Q: What is the starting design, and how does it sit on its target?

A: It is a 94-residue minibinder against a heavy metal transporter from Candidatus Woesearchaeota, possibly just one domain of that protein. All structures and binding effects here are computed, not measured.

Target: MKTINIQTTGMHCSSCEMLVSEALEDLPGVSKAAADHKTGKISVTFDEQQSSVEAIKDCIKEQGYEA

Starting binder: GSIIIEFKNKLIVVELIIHGEEYVQLKVGIDDAKTDEPLKAIRIRIPTKNASIEELEREIIERVLELAKEYIEESSFEELKKILRERAKELINQ

Folding the sequences together gives this model.
């Protein structure tokens, strides 16, 4: 398991944090995601053999945020 | 695009994200306006072929009211629907 922090832009509300965290946790290999809309940082814990930083960033972009 | 509606001490957040010609993602969230606490949120994907202006407006209203049942009195829903009809058109046309 590895934990990374990804800087994003475009997230403006607390329920937005909830939705992006749920979307990331639905990815294979992701065990935990926590988003902070005030800083734009998303912390993701994942299994590198099942997921990747690229897949995580793609999910964030699908949610409508820049990563 | 997105809109934020403050109504009865709640913040209702609606976002539409267009993913090419395949689908539109609709996100609806409700936060406590005083504490900024997230109360509930949902997301759905609507195939682009089903994403007419009328269909998106209907989906926005229905999904917002679905979330609102737990946090806003049903006696206020007619007022909320009127606000949603106007604001949903703004969002769809962004």
């Amino acid at each position: 398991m590895k934990t990374i922090n990804i800087q994003t832009t475009g997230m403006h509300c607390s329920s937005c944090e909830m939705l992006v965290s749920e979307a990331l946790e639905d990815l294979p290999g992701v065990s935990k995601a926590a988003a902070d809309h005030k800083t734009g940082k998303i912390s993701v814990t994942f299994d590198e053999q099942q997921s990747s930083v690229e897949a995580i960033k793609d999910c964030i972009k699908e949610q409508g945020y820049e990563a | 695009g997105s809109i934020i509606i403050e109504f009865k001490n709640k913040l209702i957040v609606v976002e539409l994200i267009i993913h090419g010609e395949e689908y539109v993602q609709l996100k609806v969230g409700i936060d406590d306006a005083k504490t900024d606490e997230p109360l509930k949120a949902i997301r759905i994907r609507i195939p682009t072929k089903n994403a007419s202006i009328e269909e998106l407006e209907r989906e926005i209203i229905e999904r917002v009211l679905e979330l609102a049942k737990e946090y806003i009195e049903e006696s206020s829903f007619e007022e909320l629907k009127k606000i949603l009809r106007e604001r949903a058109k703004e969002l769809i046309n962004q």

The binder lays strands 2, 3 and 4 against a mostly helical surface. At one end, its Asp31 and Asp36 hydrogen-bond to target Ser14, and its Pro38 rests on Ser14, Ser15 and Met18. In the middle, binder Ala41 meets target Leu19, while binder Arg43 forms a salt bridge with Asp26. At the other end, binder His19, Tyr23, Gln25 and Arg45 surround target Glu62. Each trial mutates the template, meaning the best binder so far.

Q: Does Gln25Leu improve, impair or maintain binding?

A: It likely impairs it. Gln25, on strand 3, hydrogen-bonds to the backbone of target Glu62, which leucine's side chain cannot do. That may matter here, but the variant has no reliable pose to inspect.

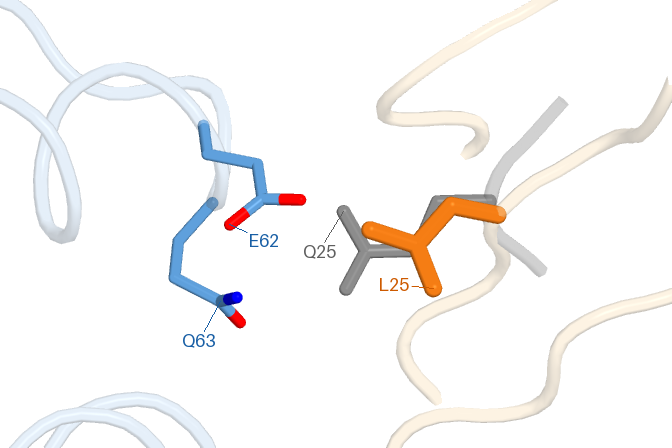
Gln25Leu overlaid on the template's pose near target Glu62 and Gln63, with the old side chain gray, the new one orange and target residues blue. Dashes in these pictures mark polar contacts in a single prediction; the discussion ignores those that don't recur across predictions.

Q: Would Asp31Glu outcompete the template?

A: Plausibly not; they look evenly matched. The longer acid on strand 3 keeps the hydrogen bonds to target Ser14 and Ser15 and adds contact with both. Binder Arg43 reaches target Leu19, but Asp36 loses a hydrogen bond to Ser14, so gains and losses may cancel.

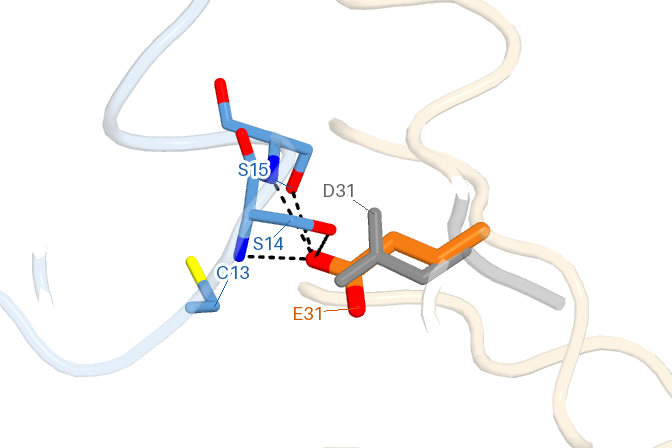
Asp31Glu beside target Cys13, Ser14 and Ser15.

Q: Is Ile5Val positive, negative or null for affinity?

A: Null, most likely. Neither side chain at this strand 1 position makes lasting contact with the target.

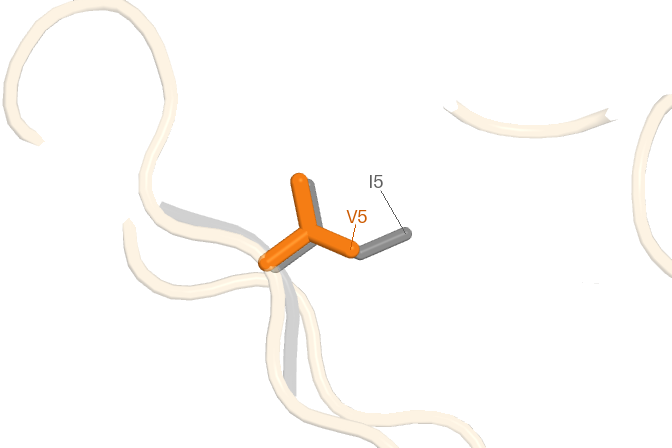
Ile5Val, with no target residue near enough to draw.

Q: Is a variant with His19Tyr, Gly29Val, Asp31Asn and Lys40Arg predicted to bind more strongly?

A: No, it appears to bind far more weakly, with no dependable placement. The mutations alter His19's hydrogen bond to the target Glu62 backbone, neutralize Asp31, and add bulk at positions 29 and 40, which graze target Ser15. The blame cannot be divided among them.

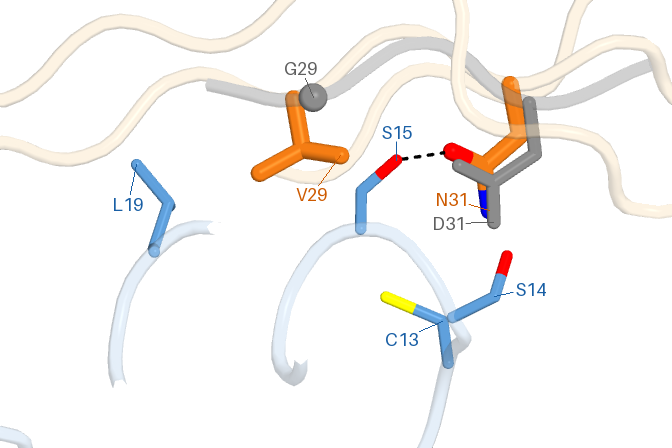
Asp31Asn and Gly29Val near target Cys13, Ser14, Ser15 and Leu19.

Q: I'm thinking about Ala41Gly. Worth it?

A: Probably, yes; a gain in binding is predicted. Ala41, on strand 4, presses against target Leu19, whereas glycine only brushes Leu19 and Met18. Binder Arg43 now packs against Leu19, so removing the methyl group may let the surfaces settle together better. This becomes the template.

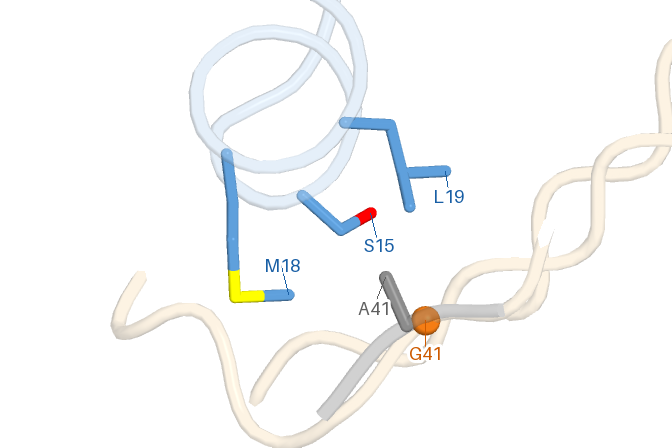
Ala41Gly facing target Ser15, Met18 and Leu19.

Q: Is Ile42Val worth pursuing?

A: No, it is predicted to bind much worse. Both side chains on strand 4 hardly reach target Leu19, so local contact does not explain it. Elsewhere, binder Gln25 loses a hydrogen bond to target Gln63, Asp31 its packing on Ser15, and Arg43 its packing on Leu19. Binder Ile4, Ile30 and Asp36 gain contacts with target His12, Ser15 and Lys38 respectively, suggesting a shifted fit.

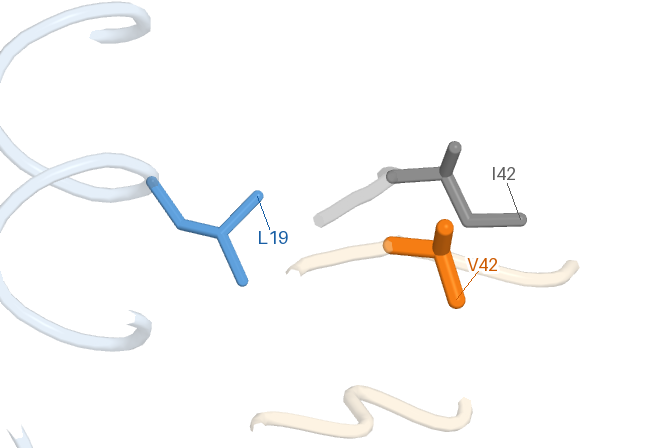
Ile42Val near target Leu19.

Q: What is your estimate for Pro38Ala?

A: It likely improves binding. In this template, Pro38 on strand 4 lies against target Ser14 and Ser15. Alanine keeps both and also reaches Met18, perhaps because a small residue without proline's ring nestles more easily against the helix. The template now carries Ala38 and Gly41.

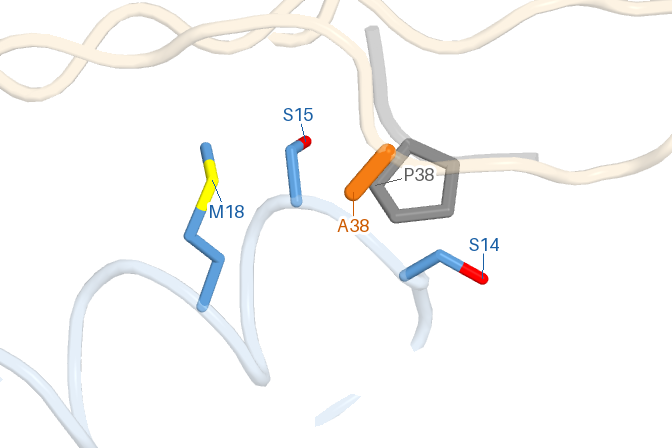
Pro38Ala against target Ser14, Ser15 and Met18.

Q: Would Gly41Ala outcompete that template?

A: No, plausibly it would lose. The restored methyl group packs against target Leu19 again, where glycine makes only glancing contact. Glycine is thus favored with either residue at position 38: more direct contact need not mean a better fit.

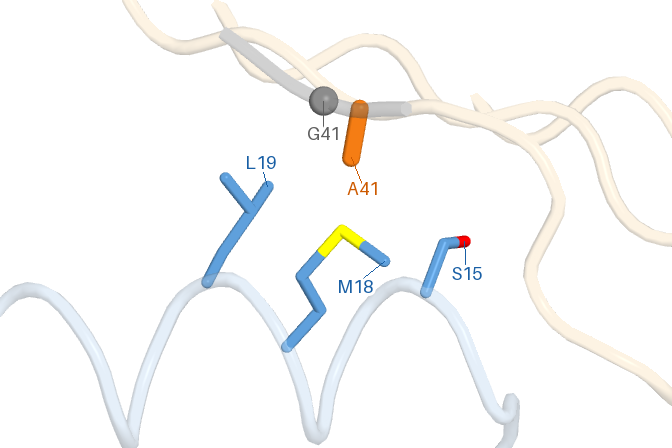
Gly41Ala facing target Ser15, Met18 and Leu19.

Q: How do you rate Val13Lys, Tyr23Trp, Asp36Phe and Arg45Lys together?

A: Strongly negative, most likely, and the pose is uncertain. Binder Val13 packs against target Cys13, Asp36 bonds to Ser14 through its backbone, and Tyr23 and Arg45 hold Glu62. Losing the tyrosine hydroxyl or putting charge at a nonpolar contact could hurt, but neither is isolated.

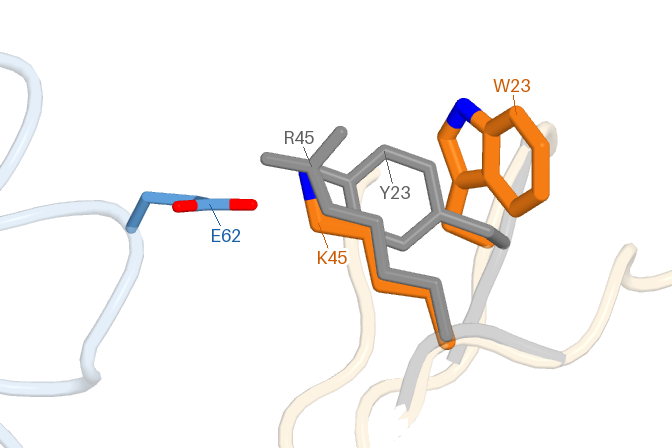
Arg45Lys and Tyr23Trp overlaid on the template's pose near target Glu62.

Q: Do His19Lys, Asp31Glu, Lys40Arg and Arg43Phe together give stronger predicted binding?

A: No, it appears far weaker, with no trustworthy pose. Phenylalanine cannot keep Arg43's salt bridge to target Asp26, and lysine replaces the histidine resting on Glu62. Asp31Glu alone was tolerated in an earlier template, making it a less likely culprit.

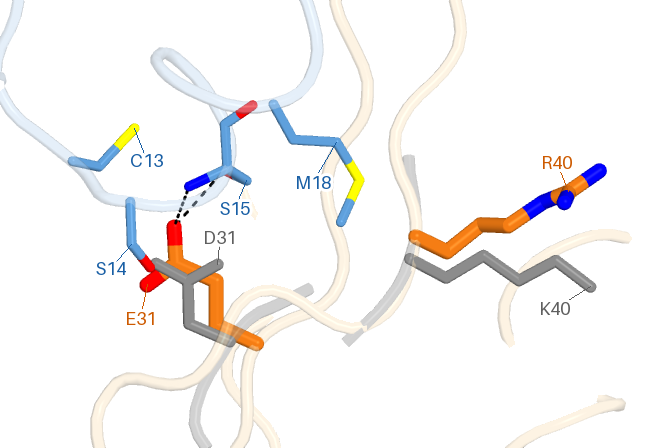
Asp31Glu and Lys40Arg near target Cys13, Ser14, Ser15 and Met18.

Q: Would Lys40Ala be worth it?

A: Not for binding; no change is expected. Lysine and alanine on strand 4 both just skim target Ser15 and Met18, so the long, charged side chain seems dispensable. The template keeps Lys40.

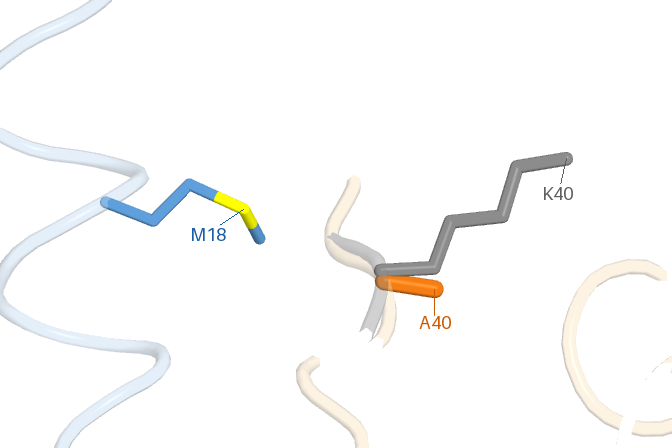
Lys40Ala near target Met18.

Q: Is Ile30Asn worth pursuing?

A: No, predicted binding is much worse, and no clear pose emerges. Ile30, on strand 3, scarcely meets target Ser15, so its contacts explain little. A polar replacement may unsettle the binder's own packing beside Asp31.

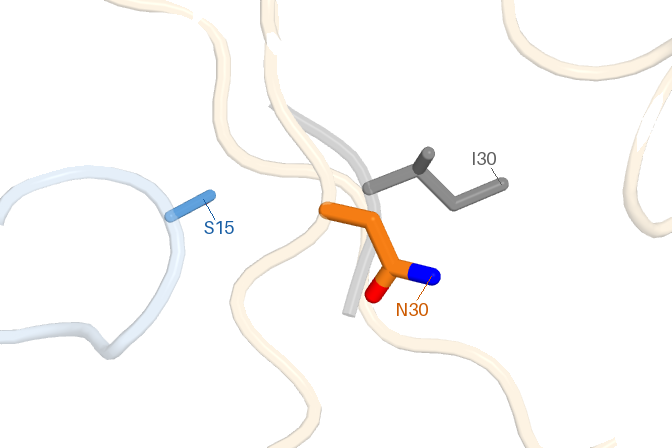
Ile30Asn overlaid on the template's pose near target Ser15.

Q: What does Ile42Val do in the present template?

A: It likely maintains binding. Either residue only grazes target Leu19. The same mutation was predicted to be very costly with Pro38 present, so its effect may depend on the surrounding sequence. Ile42 stays.

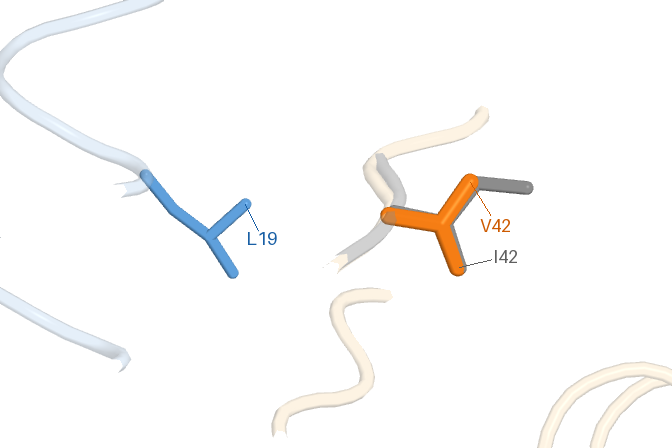
Ile42Val beside target Leu19.

Q: Would Arg43Tyr outcompete the template?

A: No, plausibly it would lose by a wide margin. Arg43, on strand 4, lies across target Leu19 and Ala23 and pairs its charge with Asp26. Tyrosine offers a packing surface but neither the charge nor the flexibility, which may be why it finds no convincing pose.

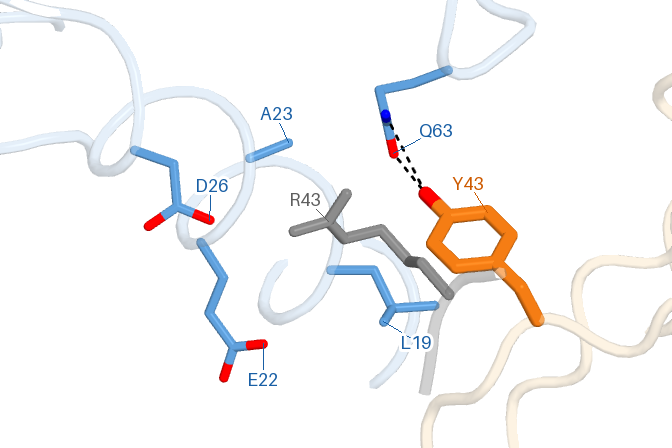
Arg43Tyr among target Leu19, Glu22, Ala23, Asp26 and Gln63.

Q: Rate Val28Gly, Glu37Thr, Ala38Pro and Arg43Glu as a set.

A: Strongly negative, most likely, with the placement unresolved. Glu43 would put a negative charge near target Asp26, and Pro38 undoes an earlier gain. Val28 and Glu37 have only marginal contact with target Leu19 and Ser14, though glycine could weaken strand 3. Any of these may contribute.

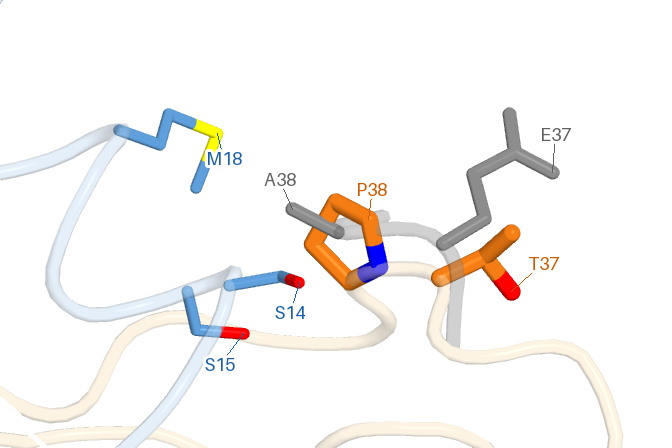
Ala38Pro and Glu37Thr near target Ser14, Ser15 and Met18.

Q: Is a variant with Lys27Tyr, Val28Leu, Ile30His and Asp31Tyr predicted to bind more strongly?

A: No, it appears much weaker and cannot be placed reliably. All lie on strand 3, where Lys27 hydrogen-bonds to target Tyr65 and the Gln63 backbone, and Asp31 to Ser14 and Ser15. Bulky rings may disrupt these bonds, though the individual effects are unknown.

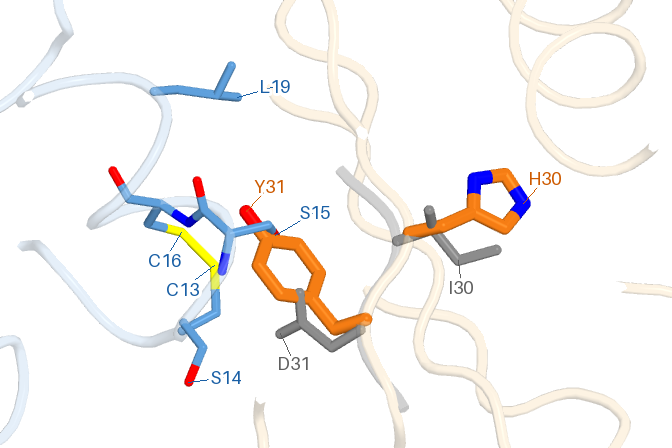
Asp31Tyr and Ile30His overlaid on the template's pose near target Cys13, Ser14, Ser15, Cys16 and Leu19.

Q: And Tyr23Val, is that worth it?

A: Probably not; binding is predicted to fall. Tyr23, on strand 3, both packs against target Glu62 and hydrogen-bonds to it. Valine is short, lacks a hydroxyl and holds no contact with the target, which probably explains the drop.

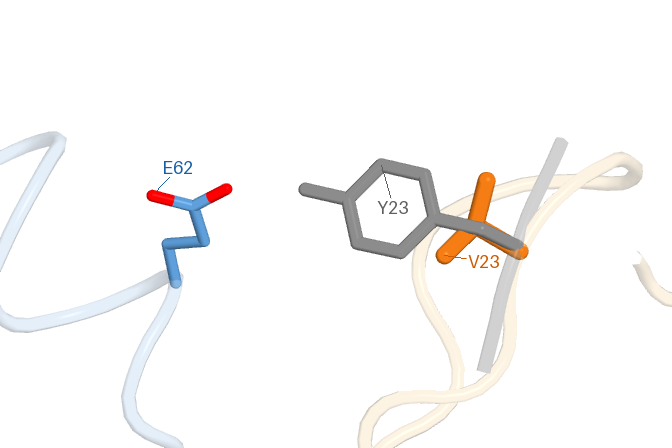
Tyr23Val near target Glu62.

Q: Is the combination of Gln25Leu, Ile42Val, Lys49Arg and Glu54Arg worth pursuing?

A: Yes, it is predicted to bind better, and it becomes the template. Leu25 trades glutamine's hydrogen bonds to target Glu62 and Gln63 for packing against both, while binder Lys27 loses contact with target Leu19. Val42 still only brushes Leu19, and positions 49, in a loop, and 54, in helix 1, stay clear of the target. Gln25Leu alone fared worse in the starting design, so context seems to matter, and no single mutation earns the credit.

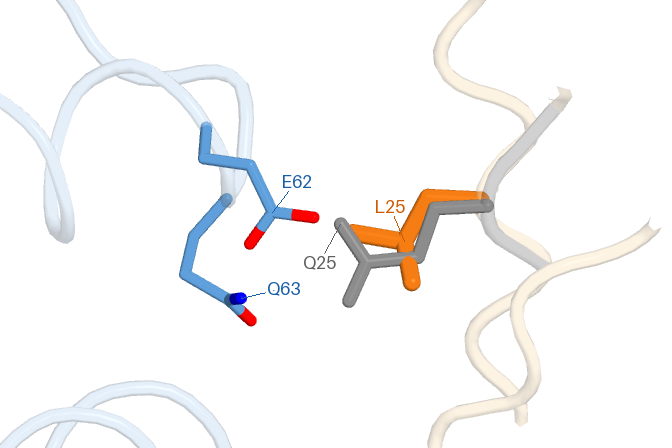
Gln25Leu against target Glu62 and Gln63.

Q: Does Ala38Asn improve, impair or maintain binding?

A: It likely impairs it severely, leaving no credible pose. Ala38 fits against target Ser14, Ser15 and Met18, where a larger, polar amide may lack room or suitable hydrogen-bond partners.

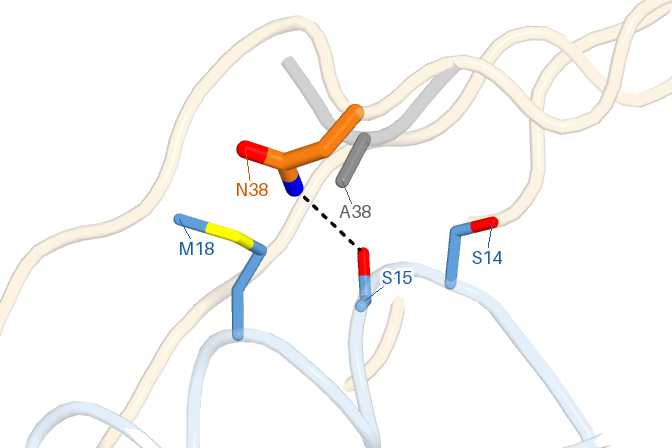
Ala38Asn near target Ser14, Ser15 and Met18.

Q: Which design is best overall?

A: The one carrying Gln25Leu, Pro38Ala, Ala41Gly, Ile42Val, Lys49Arg and Glu54Arg. It is predicted to bind far better than the start, with a confidently modelled interface.

Final binder: GSIIIEFKNKLIVVELIIHGEEYVLLKVGIDDAKTDEALKGVRIRIPTRNASIRELEREIIERVLELAKEYIEESSFEELKKILRERAKELINQ

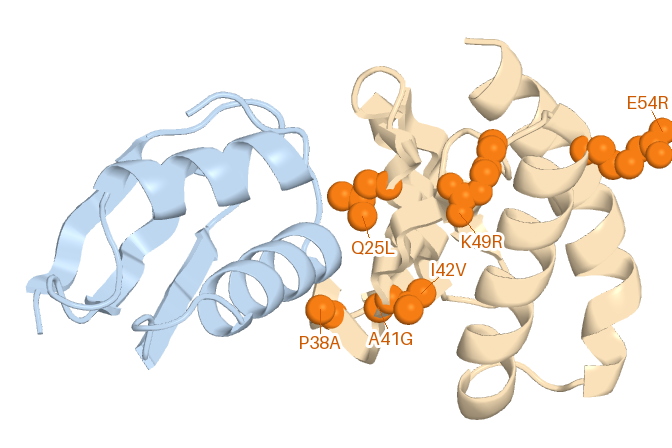
The whole final complex, with the target pale blue, the binder pale orange and side chains that differ from the start as orange spheres.

Q: What does this target want from a binder?

A: The predictions favor small residues facing the helix that carries target Ser14 to Leu19: alanine at binder position 38 and glycine at 41. They favor arginine at 43, spanning target Leu19 and Ala23 to reach Asp26, and tyrosine at 23 against Glu62. An acid at 31, either aspartate or glutamate, suits target Ser14 and Ser15.

The best model also uses binder His19 and Arg45 at Glu62, Lys27 at Gln63 and Tyr65, the Asp36 backbone at Ser14, and Val13 and Ile17 for nonpolar packing, although none is tested alone. Leu25 and Val42 appear acceptable only in some sequence contexts.

The predictions argue against proline or asparagine at binder position 38, alanine at 41, valine at 23, asparagine at 30, and giving up the positive charge at 43.